User: The target is an outer membrane protein from Rhizobiaceae.

Target sequence: MKPSNAIPLALLLGAATMPFLGTTDAQAQNRDINQSVFAFGGTMVDADILQASNPFGVTYEDLPIFGLGYQYFPARMGSFRFGLEAGLAGRYGGHPNAEFWGGVVGRYDGFEIGDTVRISPAFTFGISHVTHTQEGRERKNELEGNGDARTLFYLGPELNLSFNAMPDVDFFWRIHHRSGAWGTLGDMHGGSSANVVGVRFNF

Starting nanobody sequence: QLQLVESGGGLVQAGGSMRLSCAASRNISFYEVGWHRQAPGKQRELVAKIRRTKTYYADSVKGRFTISRDNTKNTVYLQMNSLKVEDTAVYYCAAFNRKLGEEYWGQGTQVTVSS

Modelled complex:
Amino acid sequence: MKPSNAIPLALLLGAATMPFLGTTDAQAQNRDINQSVFAFGGTMVDADILQASNPFGVTYEDLPIFGLGYQYFPARMGSFRFGLEAGLAGRYGGHPNAEFWGGVVGRYDGFEIGDTVRISPAFTFGISHVTHTQEGRERKNELEGNGDARTLFYLGPELNLSFNAMPDVDFFWRIHHRSGAWGTLGDMHGGSSANVVGVRFNF
Amino acid sequence: QLQLVESGGGLVQAGGSMRLSCAASRNISFYEVGWHRQAPGKQRELVAKIRRTKTYYADSVKGRFTISRDNTKNTVYLQMNSLKVEDTAVYYCAAFNRKLGEEYWGQGTQVTVSS
């Protein structure tokens, strides 16, 4: 039996069902805020992941990406939260294509400034699948590796900004990165990146 | 880190009113804040709590007690009306950050209702 990308995504979404069945009003009000949905937009860049970390000095490809995602954080250790993420995106500017990814996410919520603002670095690691590789750097790297880069590792370093006055909302910047890990997956050396910004609603 | 200080307790006759205050050392608009009480020989019980704009009251106090929040003063109030002898207890303020799993308690204030 071969697992499909739809099966892992469906399992992640199924694990994300709200546990409000059988709860009282008091128990529901006491429930941890450990889930989120988010939306983002941005564009792919002609850069490796490290170069993409300078969003003002990187060359942007005219290849926009828009996406939605879900996170579930069942585990906490101090200010760290750990969980699962799944997402989907449309990629445009060339031939339109879809991306699906899923993985584990870690997040640190301990940087608070002046009782007003919180800065939360985060990192998602997993697997990304696209229906068609995108033009530009991604296709070039696929061809140079003589491979099929539709399934690659996913790396999503992220920085979140949240305000104590709006506790349910994060604003974030993420490098949305697909990596062949020097040819270990998809026979692709290098990777493909997008700089994206987004909004997260926590519940 | 976060400190909670209760005030306003004391002695009151049955049928009377009293207002408890819970002052926080920092902004608590993000927190779920509640009042708990512990009568002699009994377990601590939740009396009332507030998160954002939603409130909860234990059945034994519903209609008599009102919880409210003033975020500009980092203070949560418990207005207690039509007090009964069975309301006699030590009242504790507690704040809980449901996102980060943090929990803070005050030292408590005694409320005594005489017949």

All structures and binding effects here are predicted, not measured.

What does R52G+Y56D do in the binder's CDR2, numbering sequentially along each chain?

Model: The starting design has no reliable pose, so the old contacts are unknown. Predicted binding is about the same, and the start remains the running best. G52 only grazes target N164, A165 and P167, while D56 makes no lasting contact.

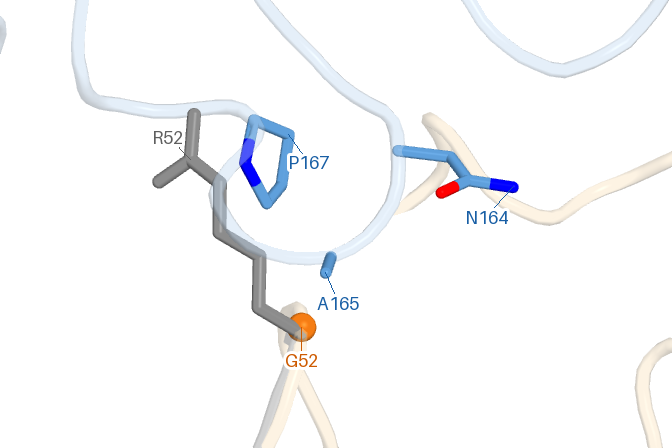
R52G near target N164, A165 and P167, with the old binder overlaid on the new pose, the old residue gray, the new orange and the target's residues blue. The close-ups each come from a single predicted structure, whose polar contacts are dashed; some don't hold up in repeat predictions, and the text doesn't count them.

User: What about K99A in CDR3?

Model: The lysine's partners are unknown in the starting design. This change is expected to hurt. The variant cannot be placed reliably either, so contacts offer no explanation.

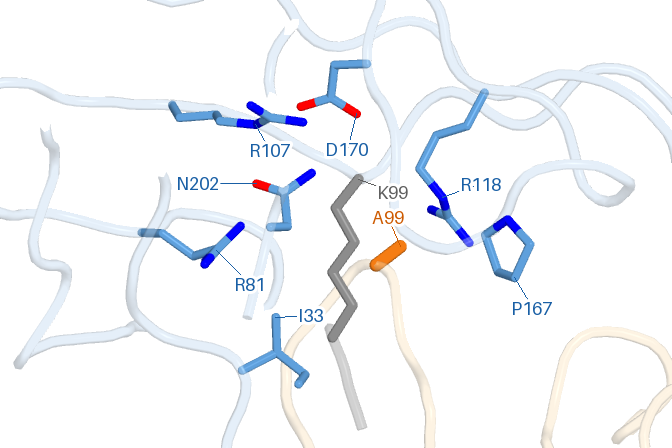
K99A, shown with target residues including R107, R118 and D170.

User: And R98N, next door?

Model: Binder R98 also lacks defined contacts at this stage. Predicted binding is weaker with asparagine. The pose is still uncertain, leaving the reason open.

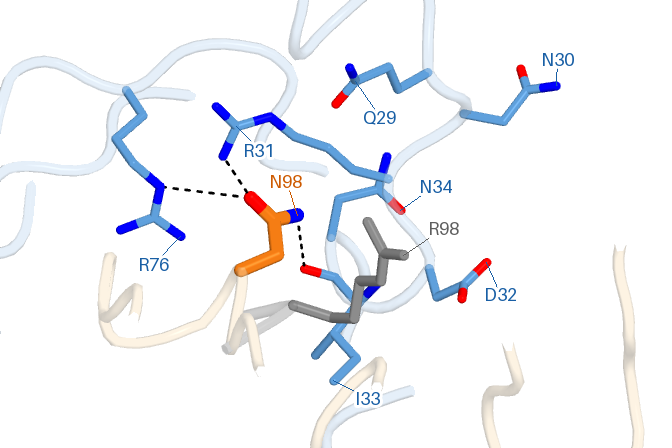
R98N, shown with target Q29 through N34 and R76.

User: How does R51Y+R52G fare?

Model: It replaces two CDR2 arginines whose contacts are unresolved. The modelled interface improves greatly, and this becomes the running best. Y51 rests against target P167 and D168 and hydrogen-bonds to D168, while G52 skims N164, A165 and P167. An aromatic ring suits a proline surface, and a hydroxyl suits a carboxylate. The first trial suggests glycine is not enough, but it also carries Y56D, so neither change is isolated.

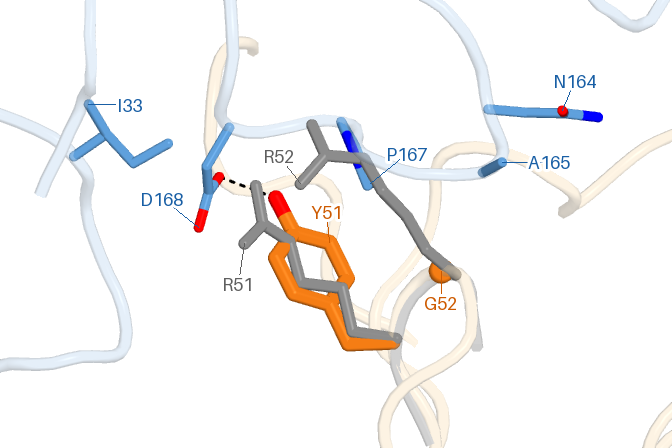
R51Y+R52G near target N164, P167 and D168, with the old binder overlaid on the new pose.

User: With that pair kept, what does K99R do?

Model: Binder K99 lies against target D109 and R118, forms a salt bridge with D170 and hydrogen-bonds to the P167 backbone. Its own backbone bonds to target R76. Predicted affinity increases, so K99R joins the running best. Arginine bridges to both D109 and D170 and keeps the P167 bond, though not the R76 one. Its broad charged group probably spans the two acids better, despite the nearby positive charges of target R107 and R118.

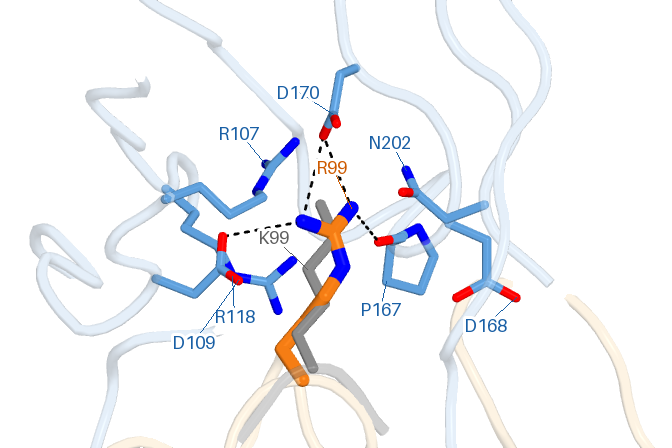
K99R among target R107, D109, R118, P167 and D170.

User: What happens with G52T?

Model: The glycine only brushes target N164, A165 and P167. The predicted effect is strongly negative. T52 presses on P167, and the binder's CDR1 contacts rearrange: R26 gains salt bridges to target E112 and D115, but S29 loses target D115 and F30 loses target E112. A branched side chain may crowd this spot and disturb how the neighboring loop sits.

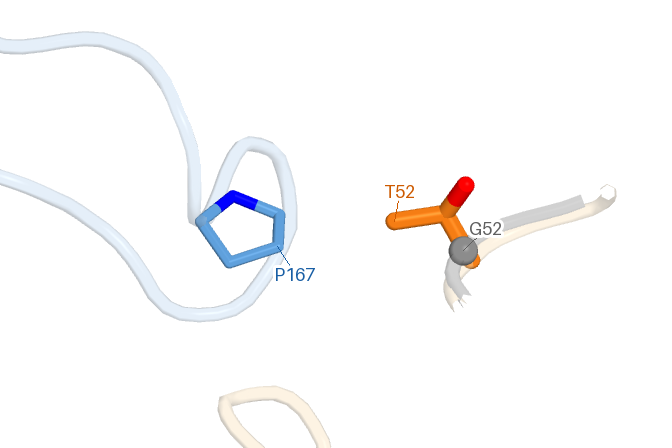
G52T beside target P167, with the old binder overlaid on the new pose.

User: How about F96R in CDR3?

Model: Binder F96 lies against target R31 and D32. Predicted binding is stronger with arginine, and the running best now includes it. R96 forms a salt bridge with D32, which probably outweighs repulsion from R31. Elsewhere, binder N27 gains a hydrogen bond to target E112, and binder R99 and L100 settle against target R81, although some other packing is lost.

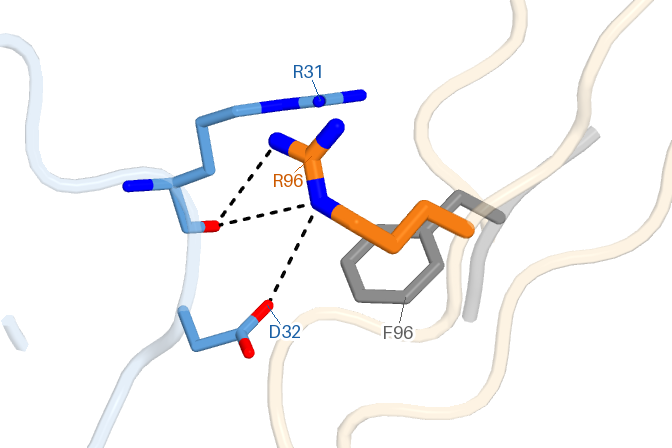
F96R beside target R31 and D32.

User: What does R99Y do?

Model: Binder R99 pairs with target D109 and D170 while sitting close to the positive R81, R107 and R118. Predicted affinity is essentially unchanged, so R99 stays. Tyrosine packs against target I33, R81, R118 and N202 and hydrogen-bonds to D168, N202 and the P167 backbone. These contacts, with relief from charge repulsion, plausibly offset the lost salt bridges.

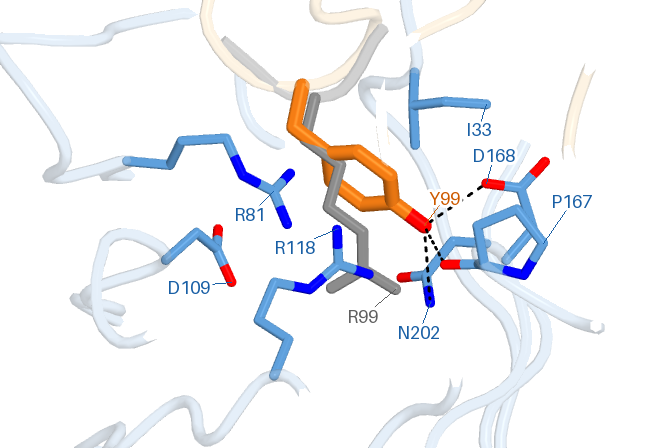
R99Y among target I33, R81, R118, D168 and N202.

User: And Y51H+G101Q?

Model: Binder Y51 contacts target P167 and hydrogen-bonds to D168, while G101 in CDR3 lightly touches target D32 and R76. The modelled interface deteriorates sharply. H51 retains only P167, Q101 leans on D32, and binder R99 loses its bridge to target D109. Histidine may be too short to reach D168, but this trial cannot separate the two changes.

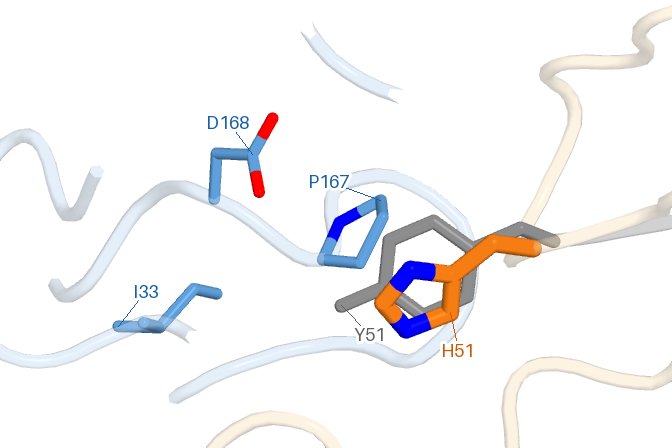
Y51H, shown with target I33, P167 and D168.

User: What comes of Y51M+R98Y?

Model: Both old residues engage target D168, Y51 by a hydrogen bond and R98 by a salt bridge. R98 also lies along target R31 and I33, bonding to their backbones. Predicted binding is much weaker. The pose shifts, and both new residues contact only target P167. Binder K54 picks up D168, but binder F30 loses target S162 and F163. Dismantling the original polar network is a likely cause, with each change's share unknown.

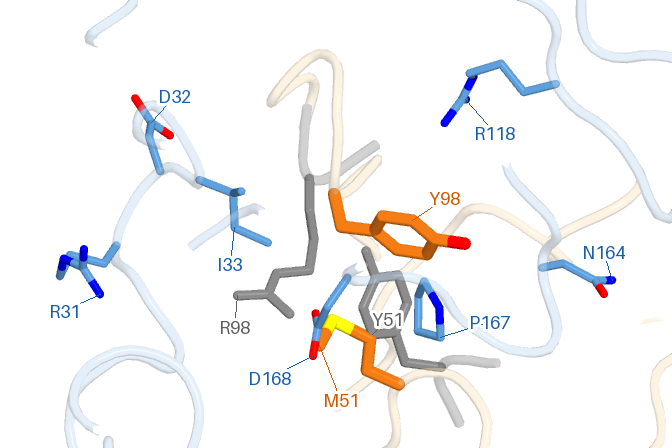
Y51M+R98Y, shown with target residues including R31, I33, P167 and D168.

User: What is the prediction for R96Y+R99N?

Model: Binder R96 forms a salt bridge with target D32, and binder R99 with target D109 and D170. Together the changes are expected to hurt considerably. Y96 rests on target R31 and hydrogen-bonds to D32. N99 contacts D109, hydrogen-bonds to target R118 and bonds through its backbone to target R76. These neutral contacts apparently cannot replace the charge pairs at both positions at once.

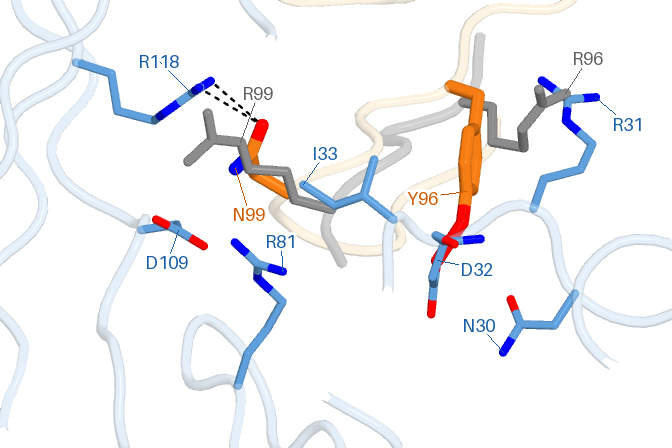
R96Y+R99N, shown with target residues including R31, D32, D109 and R118.

User: What about Y51L alone?

Model: The tyrosine covers target P167 and D168 and hydrogen-bonds to the latter. Predicted affinity decreases steeply. Leucine keeps P167 but loses D168, and binder N27 and L100 lose their bonds to target E112 and R76, respectively. This trial isolates position 51 and suggests that hydrophobic bulk is insufficient. Like histidine and methionine, leucine lacks the long-reaching hydroxyl that seems to suit D168.

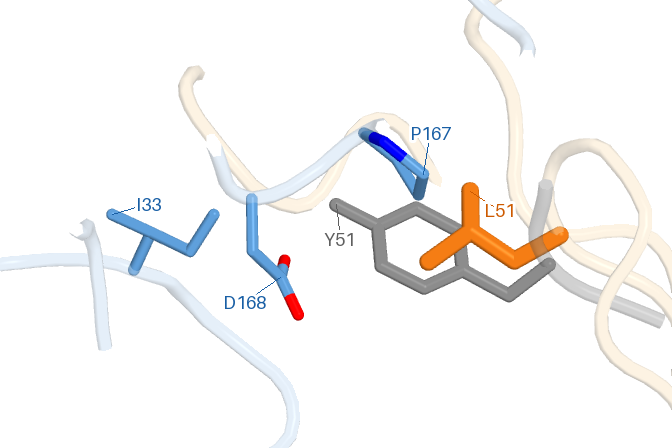
Y51L, shown with target I33, P167 and D168.

User: How does E102T fare?

Model: Binder E102, in CDR3, has no persistent target partner. The predicted effect is neutral, and the running best keeps glutamate. Threonine finds no partner either, which probably explains the tolerance.

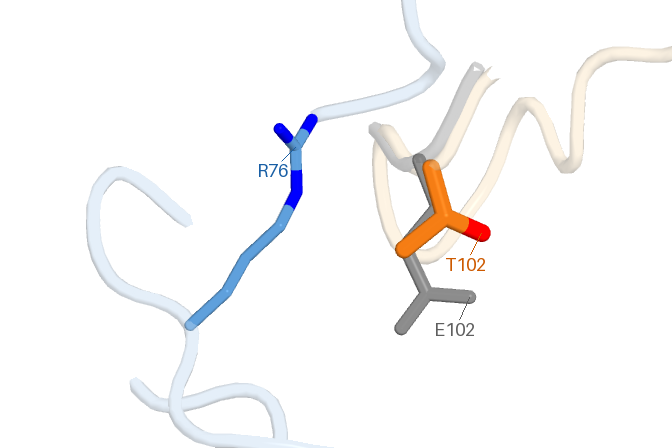
E102T, shown with target R76.

User: And N97Y+R99N?

Model: Binder N97 just grazes target D32, while binder R99 holds target D109 and D170. Predicted binding is far weaker. The variant has no dependable pose, so its contacts cannot explain the drop. R99N also appears in the unfavorable pair with R96Y, which makes it a suspect, but neither trial tests it alone.

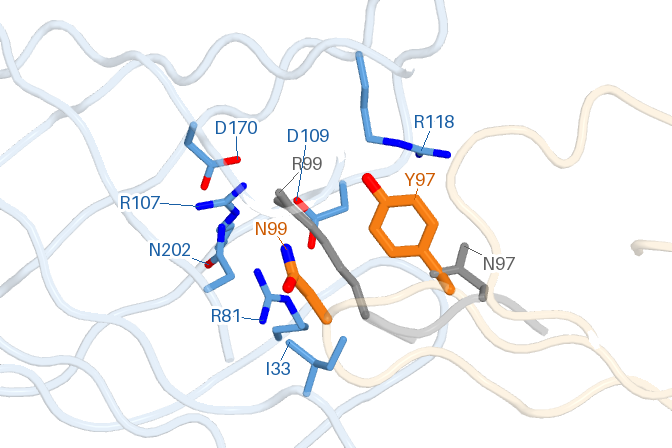
N97Y+R99N, shown with target residues including D109, R118 and D170.

User: What does S29T do in CDR1?

Model: Binder S29 hydrogen-bonds to the backbone of target D115 and touches N164. The predicted effect is negative. Threonine keeps both contacts and adds packing against D115, while binder N27 trades its bond to target E112 for one to the target G114 backbone. The extra methyl group may nudge the loop, though the contacts give no clear reason for the loss.

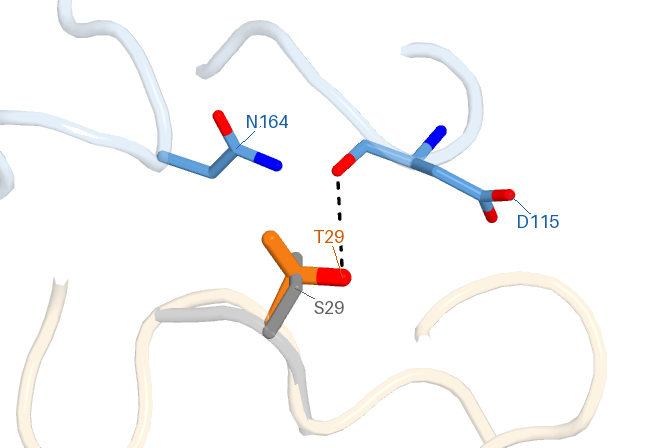
S29T beside target D115 and N164.

User: And its neighbor, with F30S?

Model: Binder F30 lies across a mostly strand surface formed by target E112, T116, V117, R118, S162, F163 and N164. The modelled interface deteriorates. Serine reaches only N164, the pose moves, and binder N27 and S29 lose their hydrogen bonds to the target, although CDR3 gains some contacts. The broad ring probably holds CDR1 against this patch.

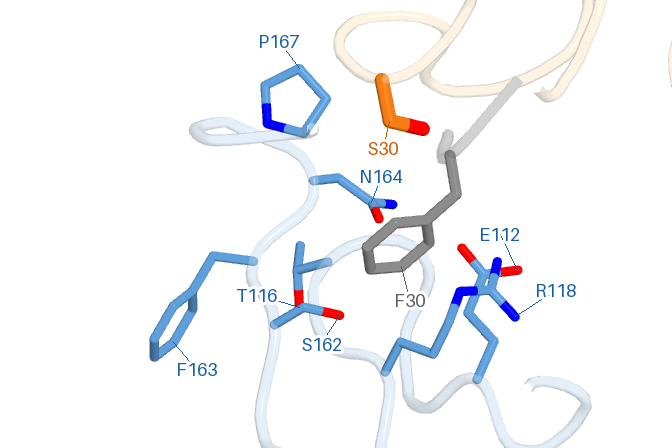
F30S, shown with target residues including E112, T116, R118, F163 and N164.

User: What happens with G52N?

Model: Binder G52 sits at the edge of contact with target N164, A165 and P167. Predicted affinity decreases greatly. Asparagine presses on P167, while binder T53 loses target A165, binder F30 loses target E112, and binder R98 loses its salt bridge to target D168. As with threonine, making room for a side chain here seems to cost contacts elsewhere.

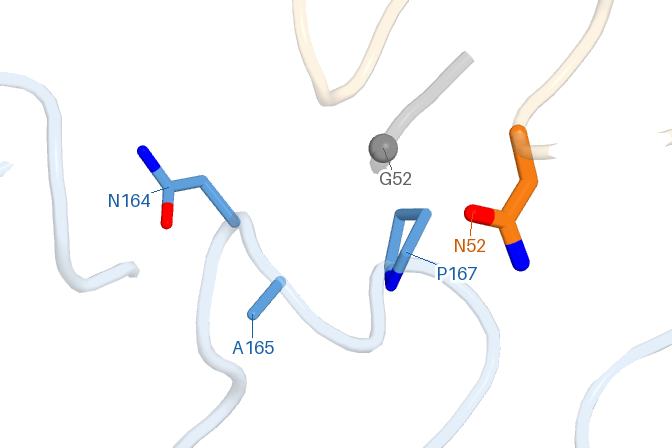
G52N beside target N164, A165 and P167.

User: How about R96W?

Model: Binder R96 pairs with target D32, close to the like charge of target R31. The change is expected to hurt. Tryptophan spreads over target N30, R31 and D32 and hydrogen-bonds to D32. Since phenylalanine also trails arginine, charge pairing appears to matter more here than aromatic surface.

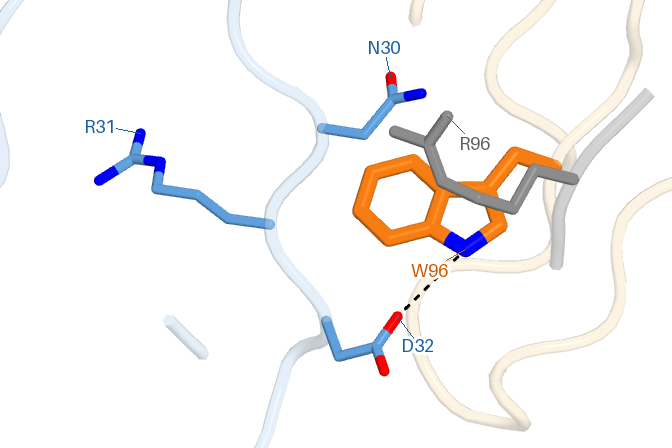
R96W beside target N30, R31 and D32.

User: Which design is best overall, and what does this target want from a binder?

Model: The best carries R51Y+R52G+F96R+K99R. Its predicted binding is far stronger than the start's, and its interface is modelled with confidence.

Final sequence: QLQLVESGGGLVQAGGSMRLSCAASRNISFYEVGWHRQAPGKQRELVAKIYGTKTYYADSVKGRFTISRDNTKNTVYLQMNSLKVEDTAVYYCAARNRRLGEEYWGQGTQVTVSS

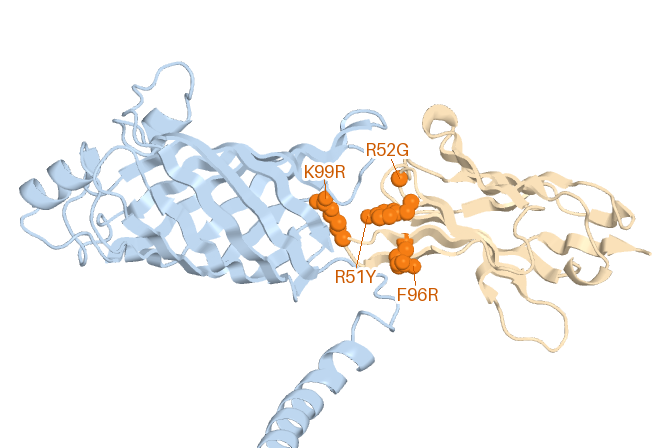
The whole final complex, with the target pale blue, the binder pale orange and the side chains that differ from the start as orange spheres.

The predictions favor a CDR3 that meets the target's acids with arginines: binder R96 at target D32, R98 at target D168, and R99 at target D109 and D170. Tyrosine does about as well at binder position 99, so a long side chain able to hydrogen-bond may matter more there than charge.

In CDR2, they favor tyrosine at 51, reaching target P167 and D168, beside glycine at 52. In CDR1, they favor serine at 29 by target D115, and phenylalanine at 30 across the target's strands.

They argue against adding bulk at binder positions 29 or 52, shrinking F30, giving up the bond from Y51 to target D168, or trading R96 for an aromatic ring. Extra local packing is a poor guide here, since it can come at the expense of contacts elsewhere in the modelled interface.